The surface this binder covers is built mostly from strands, with loops and the end of the target chain alongside, and it mixes aromatic and aliphatic side chains with polar and charged ones. It belongs to a nuclear transport factor 2 family protein from Pseudomonadota.

The target sequence: MDKDSIRKLEDQRYAAMCAGDAQTLDKLLADTLVYTHSYGGADSKANYLDGIRAKKWQYRKIERPKENIQVHGDCAVVTGQVRIELLSDGKPKTLNSAYTNVWIKGPKGWQMVAWQSTPLPA

The starting design, a helical minibinder of 92 residues: GEEELRRKIAFVAYAYIFANFPKSIVDDVADLIEEIKSSNDPKRILRKILDKIRELEKDKDKIDDVEDLINTLEGMADGKKSPDALKRFFPI

Structure prediction before any mutation:
Amino acid sequence: MDKDSIRKLEDQRYAAMCAGDAQTLDKLLADTLVYTHSYGGADSKANYLDGIRAKKWQYRKIERPKENIQVHGDCAVVTGQVRIELLSDGKPKTLNSAYTNVWIKGPKGWQMVAWQSTPLPA
Amino acid sequence: GEEELRRKIAFVAYAYIFANFPKSIVDDVADLIEEIKSSNDPKRILRKILDKIRELEKDKDKIDDVEDLINTLEGMADGKKSPDALKRFFPI
């Protein structure tokens, strides 16, 4: 049941990324979020949402060929791989990354507190 | 310091090329990327990497993207660009 809840929240998060829906992301992301991009630079929640609002990343499609969810009480650890299709200057690009993220169940429900990714080969 | 910046530049160049090009191209530029760490002139090495990719890659959009990355890394080496400028190259 908690695994199914996390899977649905991950579905919502990726759909919101593709839609540029910062309002939905604001609800899913903890105020303490650390979002570490694959080059090692980290965003706060505020900086990450600013990027979404500015359409800095125009995701068209995000597939999850691998996804594993571990629930340990009020902590969920998600590991997996994403295949991302995005537009860069109107041209399609595809990239692959491995990732880990962490969700914590608090008074507002489950929120993501950490994201970290690593580039995979083309 | 300057050595730490060179190590960061080398790491970012490697990570981008690894994620966007086949292994054969990655292998062909690996020694140049490593040379950045000890170079008195990292911008010259970055230009050599771009020249090598131009020899090996036929997709002009991929070449333009690498040139944009290299211009950004040169700006970081000159103190004219912050590491935040790298975010666009690593969207996830």
């Amino acid at each position: 049941m908690d695994k199914d809840s996390i899977r649905k929240l991950e579905d919502q998060r990726y759909a919101a990324m593709c839609a540029g829906d910062a309002q939905t992301l604001d609800k899913l992301l903890a105020d303490t979020l650390v979002y570490t991009h694959s080059y090692g630079g980290a965003d706060s929640k505020a900086n990450y949402l600013d990027g979404i609002r500015a359409k800095k990343w125009q995701y068209r499609k995000i597939e999850r060929p691998k996804e594993n969810i571990q629930v340990h009480g009020d902590c969920a650890v998600v590991t997996g791989q994403v295949r991302i299709e995005l537009l860069s200057d109107g041209k399609p690009k595809t990239l692959n990354s491995a990732y880990t993220n962490v969700w914590i169940k608090g008074p507002k429900g489950w929120q993501m507190v950490a994201w970290q990714s690593t580039p995979l080969p083309a | 310091g300057e050595e730490e910046l060179r190590r960061k530049i080398a790491f970012v160049a490697y990570a981008y090329i690894f994620a966007n090009f086949p292994k054969s191209i990655v292998d062909d530029v690996a020694d140049l990327i490593e040379e950045i760490k000890s170079s008195n002139d990292p911008k010259r090495i970055l230009r050599k990497i771009l020249d090598k990719i131009r020899e090996l890659e036929k997709d002009k959009d991929k070449i333009d993207d690498v040139e944009d990355l290299i211009n950004t890394l040169e700006g970081m080496a000159d103190g004219k660009k912050s590491p935040d400028a790298l975010k666009r190259f690593f969207p996830i």

Every structure and change in binding described here is a computational prediction, not an experimental observation. Each step edits the best design so far, called the reference, and is compared with it.

Step 1 puts tyrosine in place of Ile92, the last residue of the binder's terminal loop. The isoleucine rests against target Ile84 and Trp115, and its backbone hydrogen-bonds to target Trp115 and Ser117. The edit is predicted to weaken binding and is dropped. The model cannot place this variant with confidence, perhaps because the ring is too bulky for the site.

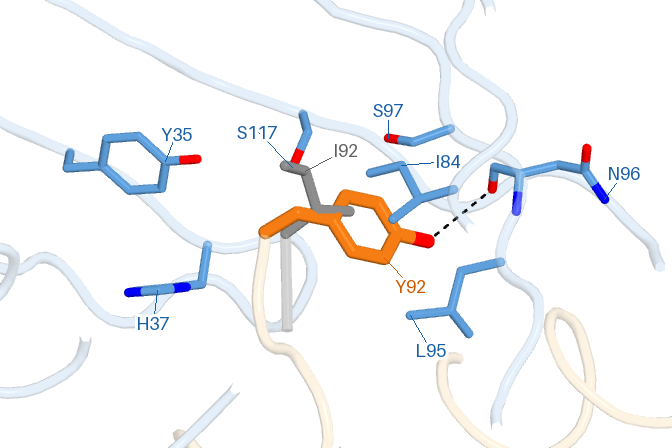
Tyrosine in place of Ile92 near target Tyr35, Ile84 and Ser117, with the old side chain gray, the new one orange and target residues blue. The close-ups each come from a single predicted structure, whose polar contacts are dashed; the discussion ignores those that don't recur across predictions.

Step 2 combines leucine in place of Ala15, isoleucine in place of Phe90 and tryptophan in place of Pro91. Ala15, on helix 1, grazes target Pro119. In the binder's loop, Phe90 lies against target Ser38 and Tyr39, its backbone hydrogen-bonded to His37, while Pro91 nestles among target Trp57, Leu86 and Leu95, its backbone bonded to Tyr59. The set is predicted to be severely damaging and is discarded. No reliable pose emerges. Trading a compact, rigid proline for the largest side chain could disrupt the loop, but the edits cannot be separated.

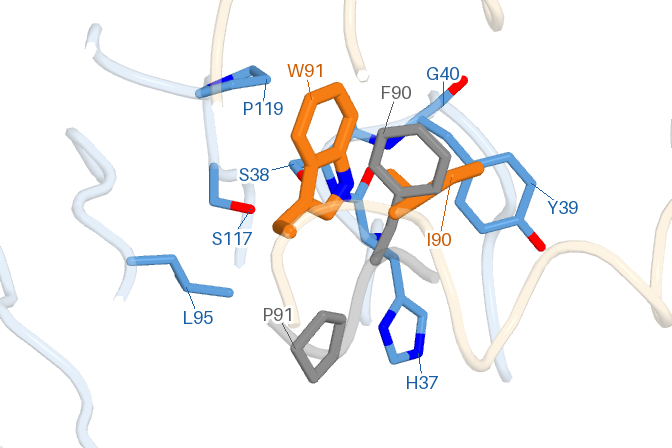
Tryptophan in place of Pro91 and isoleucine in place of Phe90, overlaid on the reference pose near target His37, Tyr39 and Leu95.

Step 3 brings glutamine in place of Phe11, histidine in place of Phe18 and methionine in place of Ile92. On helix 1, Phe11 contacts target Tyr39 and Phe18 covers target Leu120 and Pro121; Ile92 meets target Ile84 and Trp115. By the model, this variant is less likely to bind, so the reference stands. Its placement is uncertain, and the loss of hydrophobic rings is one possible cause.

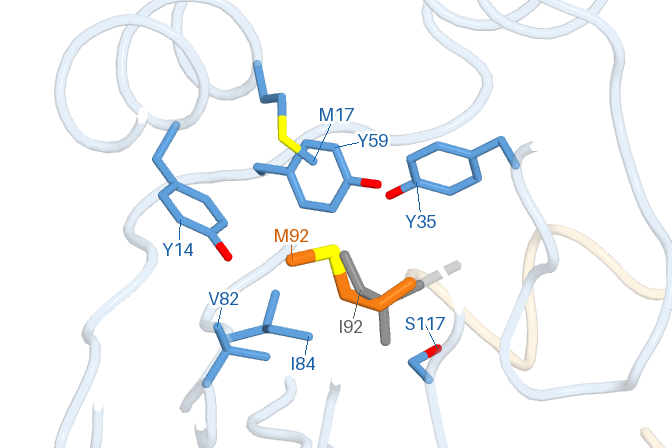
Methionine in place of Ile92, with target Met17, Tyr35 and Ile84.

Step 4 has asparagine in place of Asp61, tyrosine in place of Phe90 and aspartate in place of Pro91. Asp61, on helix 4, forms a salt bridge with target Lys91, and the loop pair lies against target Tyr39, Trp57 and their neighbors. These edits are predicted to destabilize the complex greatly and are not kept. The binder has no dependable placement. Burying a charge among the proline's hydrophobic partners would probably be costly, though the other edits may contribute.

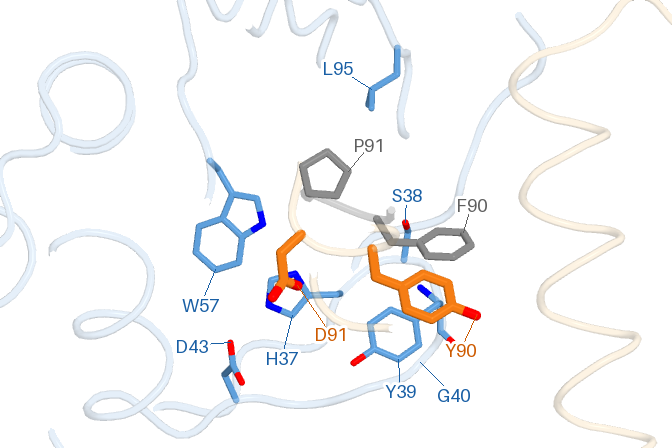
Aspartate in place of Pro91 and tyrosine in place of Phe90, overlaid on the reference pose beside target Tyr39, Trp57 and Leu95.

Step 5 tries histidine in place of Pro83, a helix 5 residue that only brushes target Tyr39. The edit is predicted to be tolerated, with binding about unchanged, and is not carried forward. The histidine does settle against that tyrosine, so an added contact need not bring a net gain.

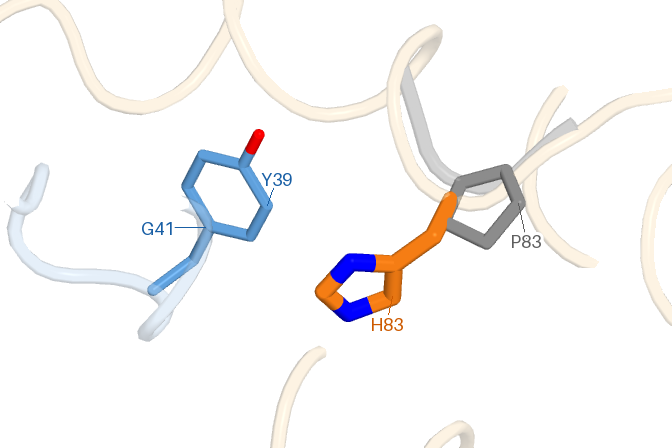
Histidine in place of Pro83, beside target Tyr39 and Gly41.

Step 6 puts methionine in place of Phe90, the loop residue resting on target Ser38 and Tyr39. This alone is predicted to weaken binding sharply, and phenylalanine stays. The model finds no convincing arrangement. Methionine is hydrophobic too, which suggests that the ring's flat, rigid shape matters.

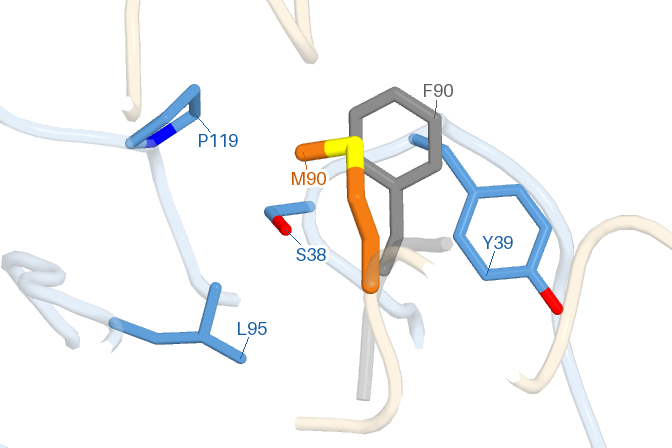
Methionine in place of Phe90, with target Ser38, Tyr39, Leu95 and Pro119.

Step 7 introduces leucine in place of Ala19, phenylalanine in place of Lys87 and tryptophan in place of Phe90. Ala19, on helix 1, skims the target's tail, Pro119 to Ala122. Lys87, on helix 5, lies along target Tyr39 and Trp57 and pairs with Asp43, while the binder's Phe90 adjoins target Ser38 and Tyr39. The variant is far less likely to bind, by the model, and is set aside. Without a trustworthy pose, crowding by larger side chains and the lost salt bridge both remain plausible causes.

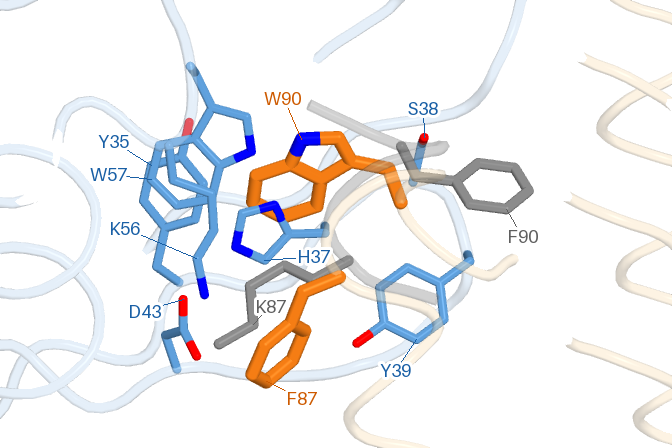
Tryptophan in place of Phe90 and phenylalanine in place of Lys87, overlaid on the reference pose near target Tyr39, Asp43 and Trp57.

Step 8 puts methionine in place of Phe18, whose ring lies on target Leu120 and Pro121. The edit is predicted to strengthen binding, and this design becomes the reference. Met18 keeps those contacts, reaches target Pro119 and forms a hydrogen bond between its backbone and that of target Ala122. The flexible side chain may let the target's tail settle closer, apparently outweighing a new approach of like charges between binder Asp65 and target Asp89.

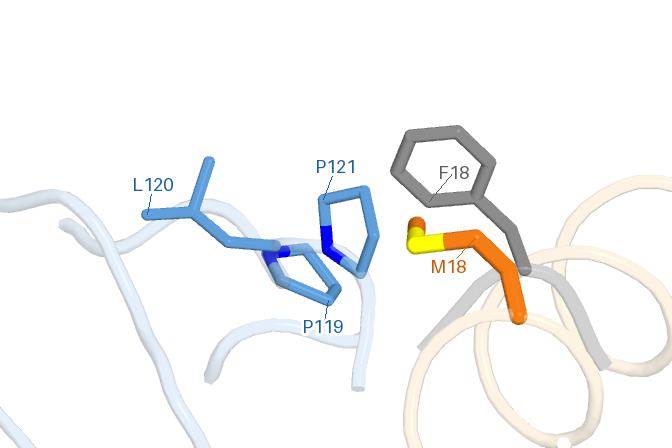
Methionine in place of Phe18, with target Pro119, Leu120 and Pro121.

Step 9 tries valine in place of Ile92, shortening the side chain that meets target Ile84 and Trp115. It is predicted to be tolerated, with no clear change, so the reference keeps isoleucine. Valine retains the contact with target Ile84 and the backbone bond to Ser117, but exchanges Trp115 for backbone hydrogen bonding with Ser38. Gain and loss seem to cancel.

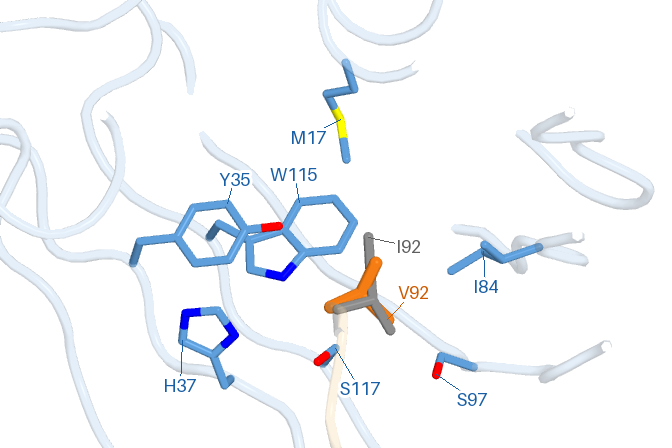
Valine in place of Ile92, among target Ile84, Trp115 and Ser117.

Step 10 repeats histidine in place of Pro83, at the edge of target Tyr39, now with Met18 in the binder. Predicted binding is essentially level, and proline remains. Here histidine merely grazes the tyrosine, suggesting that its closer contact is easily lost.

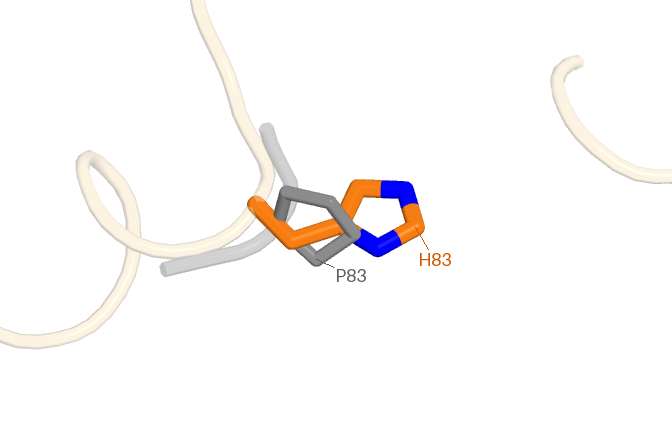
Histidine in place of Pro83, with no target residue near enough to be drawn.

Step 11 joins glutamate in place of Tyr16, serine in place of Asp65 and leucine in place of Ile92. Tyr16, on helix 1, hydrogen-bonds to target Lys93. Binder Asp65, on helix 4, forms a salt bridge with the same lysine but sits near target Asp89, and Ile92 touches target Ile84 and Trp115. Together they are predicted to destabilize the complex severely, and none is retained. No credible pose results. Disturbing the lysine's partners may be responsible, but so may reshaping the terminal side chain.

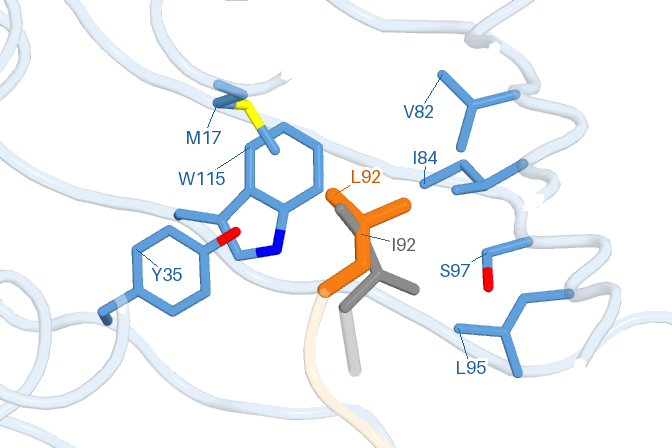
Leucine in place of Ile92, with target Val82, Ile84 and Trp115.

Step 12 isolates glutamate in place of Tyr16, the binder's hydrogen-bond partner for target Lys93. The edit is predicted to be highly damaging and is dropped. Again the binder cannot be placed reliably, so this edit could account for the previous result. Although glutamate could in principle pair with lysine, tyrosine's reach or its ring probably matters more than an opposite charge.

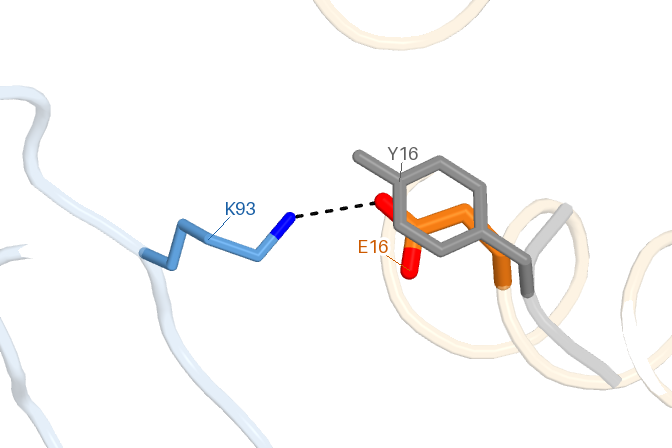
Glutamate in place of Tyr16, beside target Lys93.

Step 13 sets tryptophan in place of Asp61, tyrosine in place of Asp65 and isoleucine in place of the binder's Leu86. The aspartates pair with target Lys91 and Lys93 respectively, and the leucine, on helix 5, leans on target Tyr39. By the model, the result is much less likely to bind, leaving the reference unchanged. The pose is unresolved. Exchanging salt bridges for bulky rings is a likely cost, although isoleucine's branching may also fit the helix poorly.

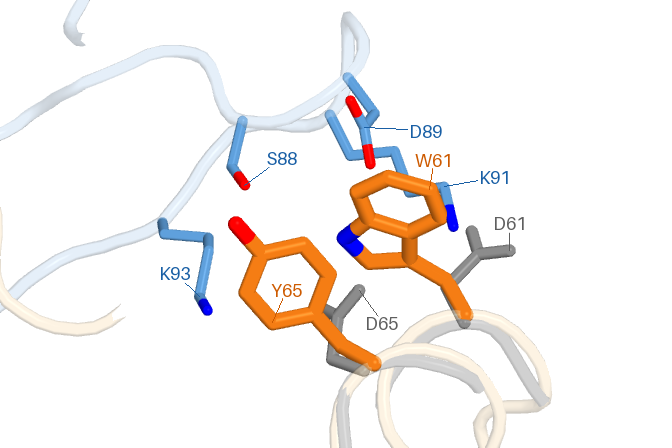
Tryptophan in place of Asp61 and tyrosine in place of Asp65, overlaid on the reference pose near target Asp89, Lys91 and Lys93.

Step 14 uses arginine in place of Glu2, phenylalanine in place of Met18 and glycine in place of Ala19, all on helix 1. Glu2 has no lasting target contact, Met18 holds the target's tail, and Ala19 lightly touches that tail and target Leu95. The combination is predicted to weaken binding and is not adopted. Phenylalanine still covers the tail but lacks the backbone bond to target Ala122. Binder Tyr16 also loses its bond to target Lys93, though binder Asp65 moves clear of target Asp89. This fits step 8, but glycine may also loosen the helix.

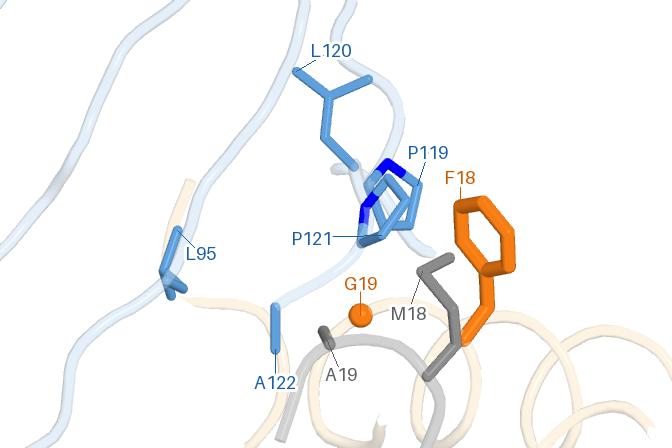
Phenylalanine in place of Met18 and glycine in place of Ala19, with target Leu95 and Pro119 to Ala122.

Step 15 puts asparagine in place of Ile92, next to target Ile84 and Trp115. This is predicted to destabilize the complex, and isoleucine stays. Asparagine hydrogen-bonds to target Ser38 and Ser97 but gives up the hydrophobic contacts. Elsewhere, binder Phe11 and Asp61 no longer pack against target Tyr39 and Lys91, and binder Tyr16 loses its hydrogen bond. The new polar contacts apparently cannot repay a looser overall fit.

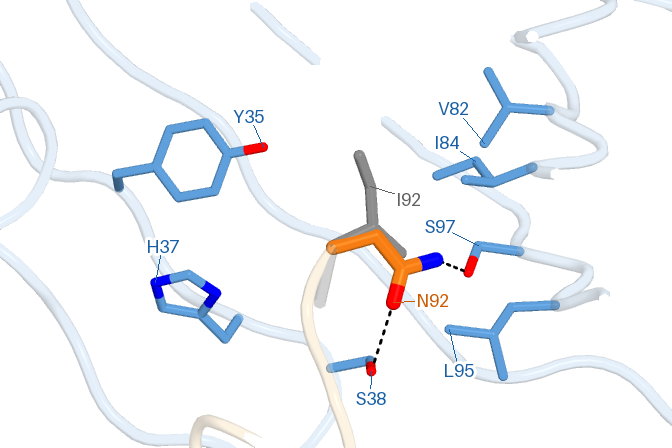
Asparagine in place of Ile92, among target Ser38, Ile84 and Ser97.

Step 16 combines serine in place of Ala19, tyrosine in place of Asn20 and serine in place of Lys87. On helix 1, Ala19 skims the target's tail and Asn20 brushes target Lys93, Leu95 and Ala122. Binder Lys87 lies against target His37, Tyr39 and Trp57 and forms a salt bridge with Asp43. The set is predicted to be advantageous, and all three edits enter the reference.

Tyr20 now rests on target Lys93 and Leu95, while binder Ser19 remains in light contact. Ser87 gives up the salt bridge but hydrogen-bonds to target Lys56. Binder Arg88 and Asp65 gain packing against target Lys56 and Lys93 respectively, and binder Asp84 no longer sits near the like charge of target Asp43. Fuller packing and less repulsion may both help, but no single edit can claim the gain.

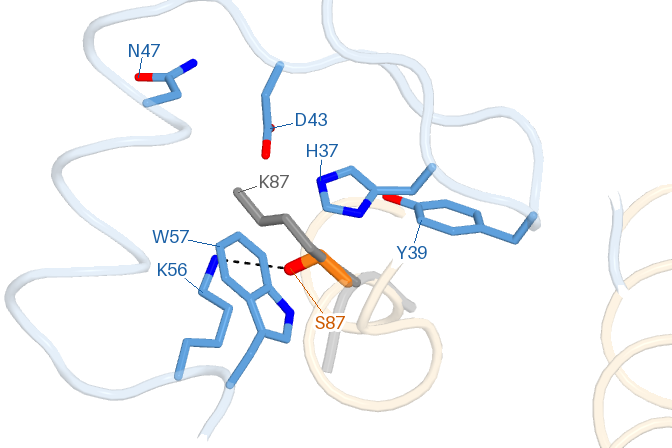
Serine in place of Lys87, with target Tyr39, Asp43, Lys56 and Trp57.

Step 17 tries lysine in place of Arg54, a helix 3 residue with no persistent target contact. The edit is predicted to weaken binding, so arginine is kept. Lysine makes no steady contact either, and the interface does not explain the result.

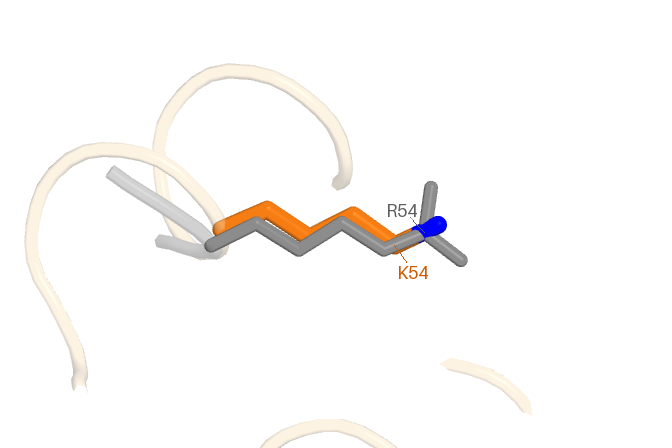
Lysine in place of Arg54, with no target residue close enough to show.

Step 18 puts threonine in place of Ile92, which still lies against target Ile84 and Trp115. The variant is far less likely to bind, by the model, and is discarded. It has no well-defined pose. Threonine is shaped much like the tolerated valine, so its hydroxyl is the probable liability, though why it fares worse than asparagine is unclear.

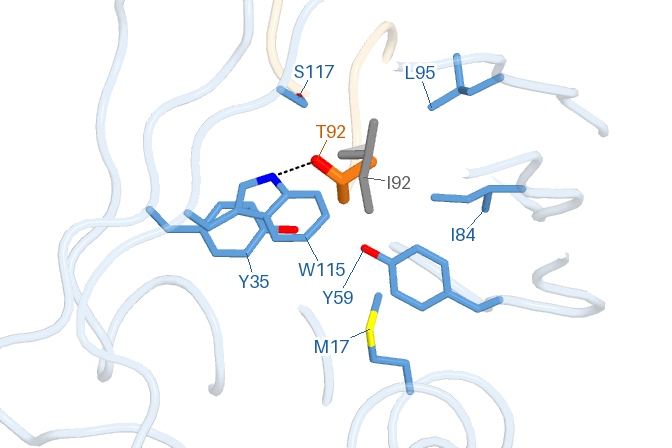
Threonine in place of Ile92, near target Tyr35, Ile84 and Trp115.

Step 19 brings alanine in place of Val12, histidine in place of Pro83 and valine in place of Ile92. Val12, on helix 1, and Pro83 both graze target Tyr39, and Ile92 meets target Ile84 and Trp115. The edits are predicted to stabilize the complex and are carried forward. Binder Ala12 has no steady target contact, His83 lies against target Tyr39, and Val92 touches target Ile84 while its backbone bonds to Ser38 and Ser117. Histidine and valine were each neutral in earlier designs, so the gain may come from their combination, the alanine or the changed surroundings.

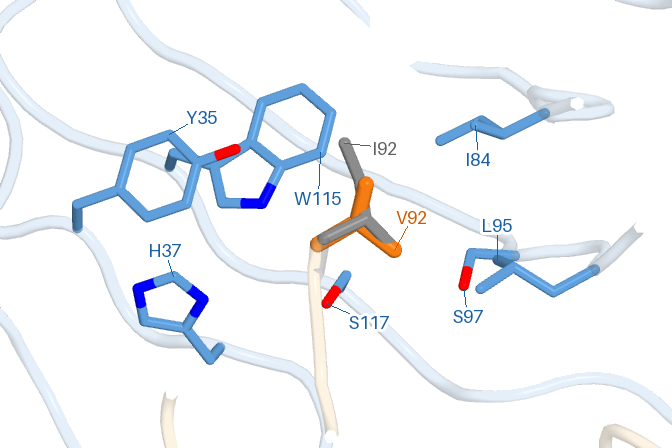
Valine in place of Ile92, with target His37, Ile84, Trp115 and Ser117.

This design is the best overall and is predicted to bind far better than the start. It carries Ala12, Met18, Ser19, Tyr20, His83, Ser87 and Val92, and its interface is modelled with confidence.

The final sequence: GEEELRRKIAFAAYAYIMSYFPKSIVDDVADLIEEIKSSNDPKRILRKILDKIRELEKDKDKIDDVEDLINTLEGMADGKKSHDALSRFFPV

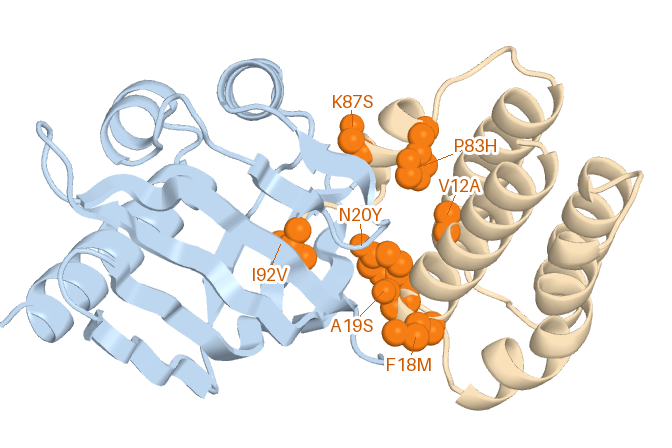
The whole final complex, with the target pale blue, the binder pale orange and side chains that differ from the start as orange spheres.

The predictions favor a binder whose terminal loop fits the target closely and hydrogen-bonds through its backbone. That means phenylalanine at 90 against target Tyr39, and a modest, branched hydrophobic residue at 92, isoleucine or valine, against target Ile84. Proline at 91 fits among target Trp57, Tyr59, Leu86 and Leu95, though its replacements come only alongside edits at 90.

On helix 1, they favor flexible methionine at 18 along the target's tail and tyrosine at 16 toward target Lys93. Support for binder Tyr20 and Ser87 comes only from combined edits, as does support for keeping Asp61 and Asp65 opposite the target's lysines, and binder Phe11 and Leu86 around target Tyr39.

The predictions disfavor polar or aromatic side chains at binder position 92, replacing the ring at 90, and glutamate at 16. They also caution against exchanging hydrophobic packing for side-chain hydrogen bonds at the binder's tip, and against assuming that a conservative edit away from the interface is harmless.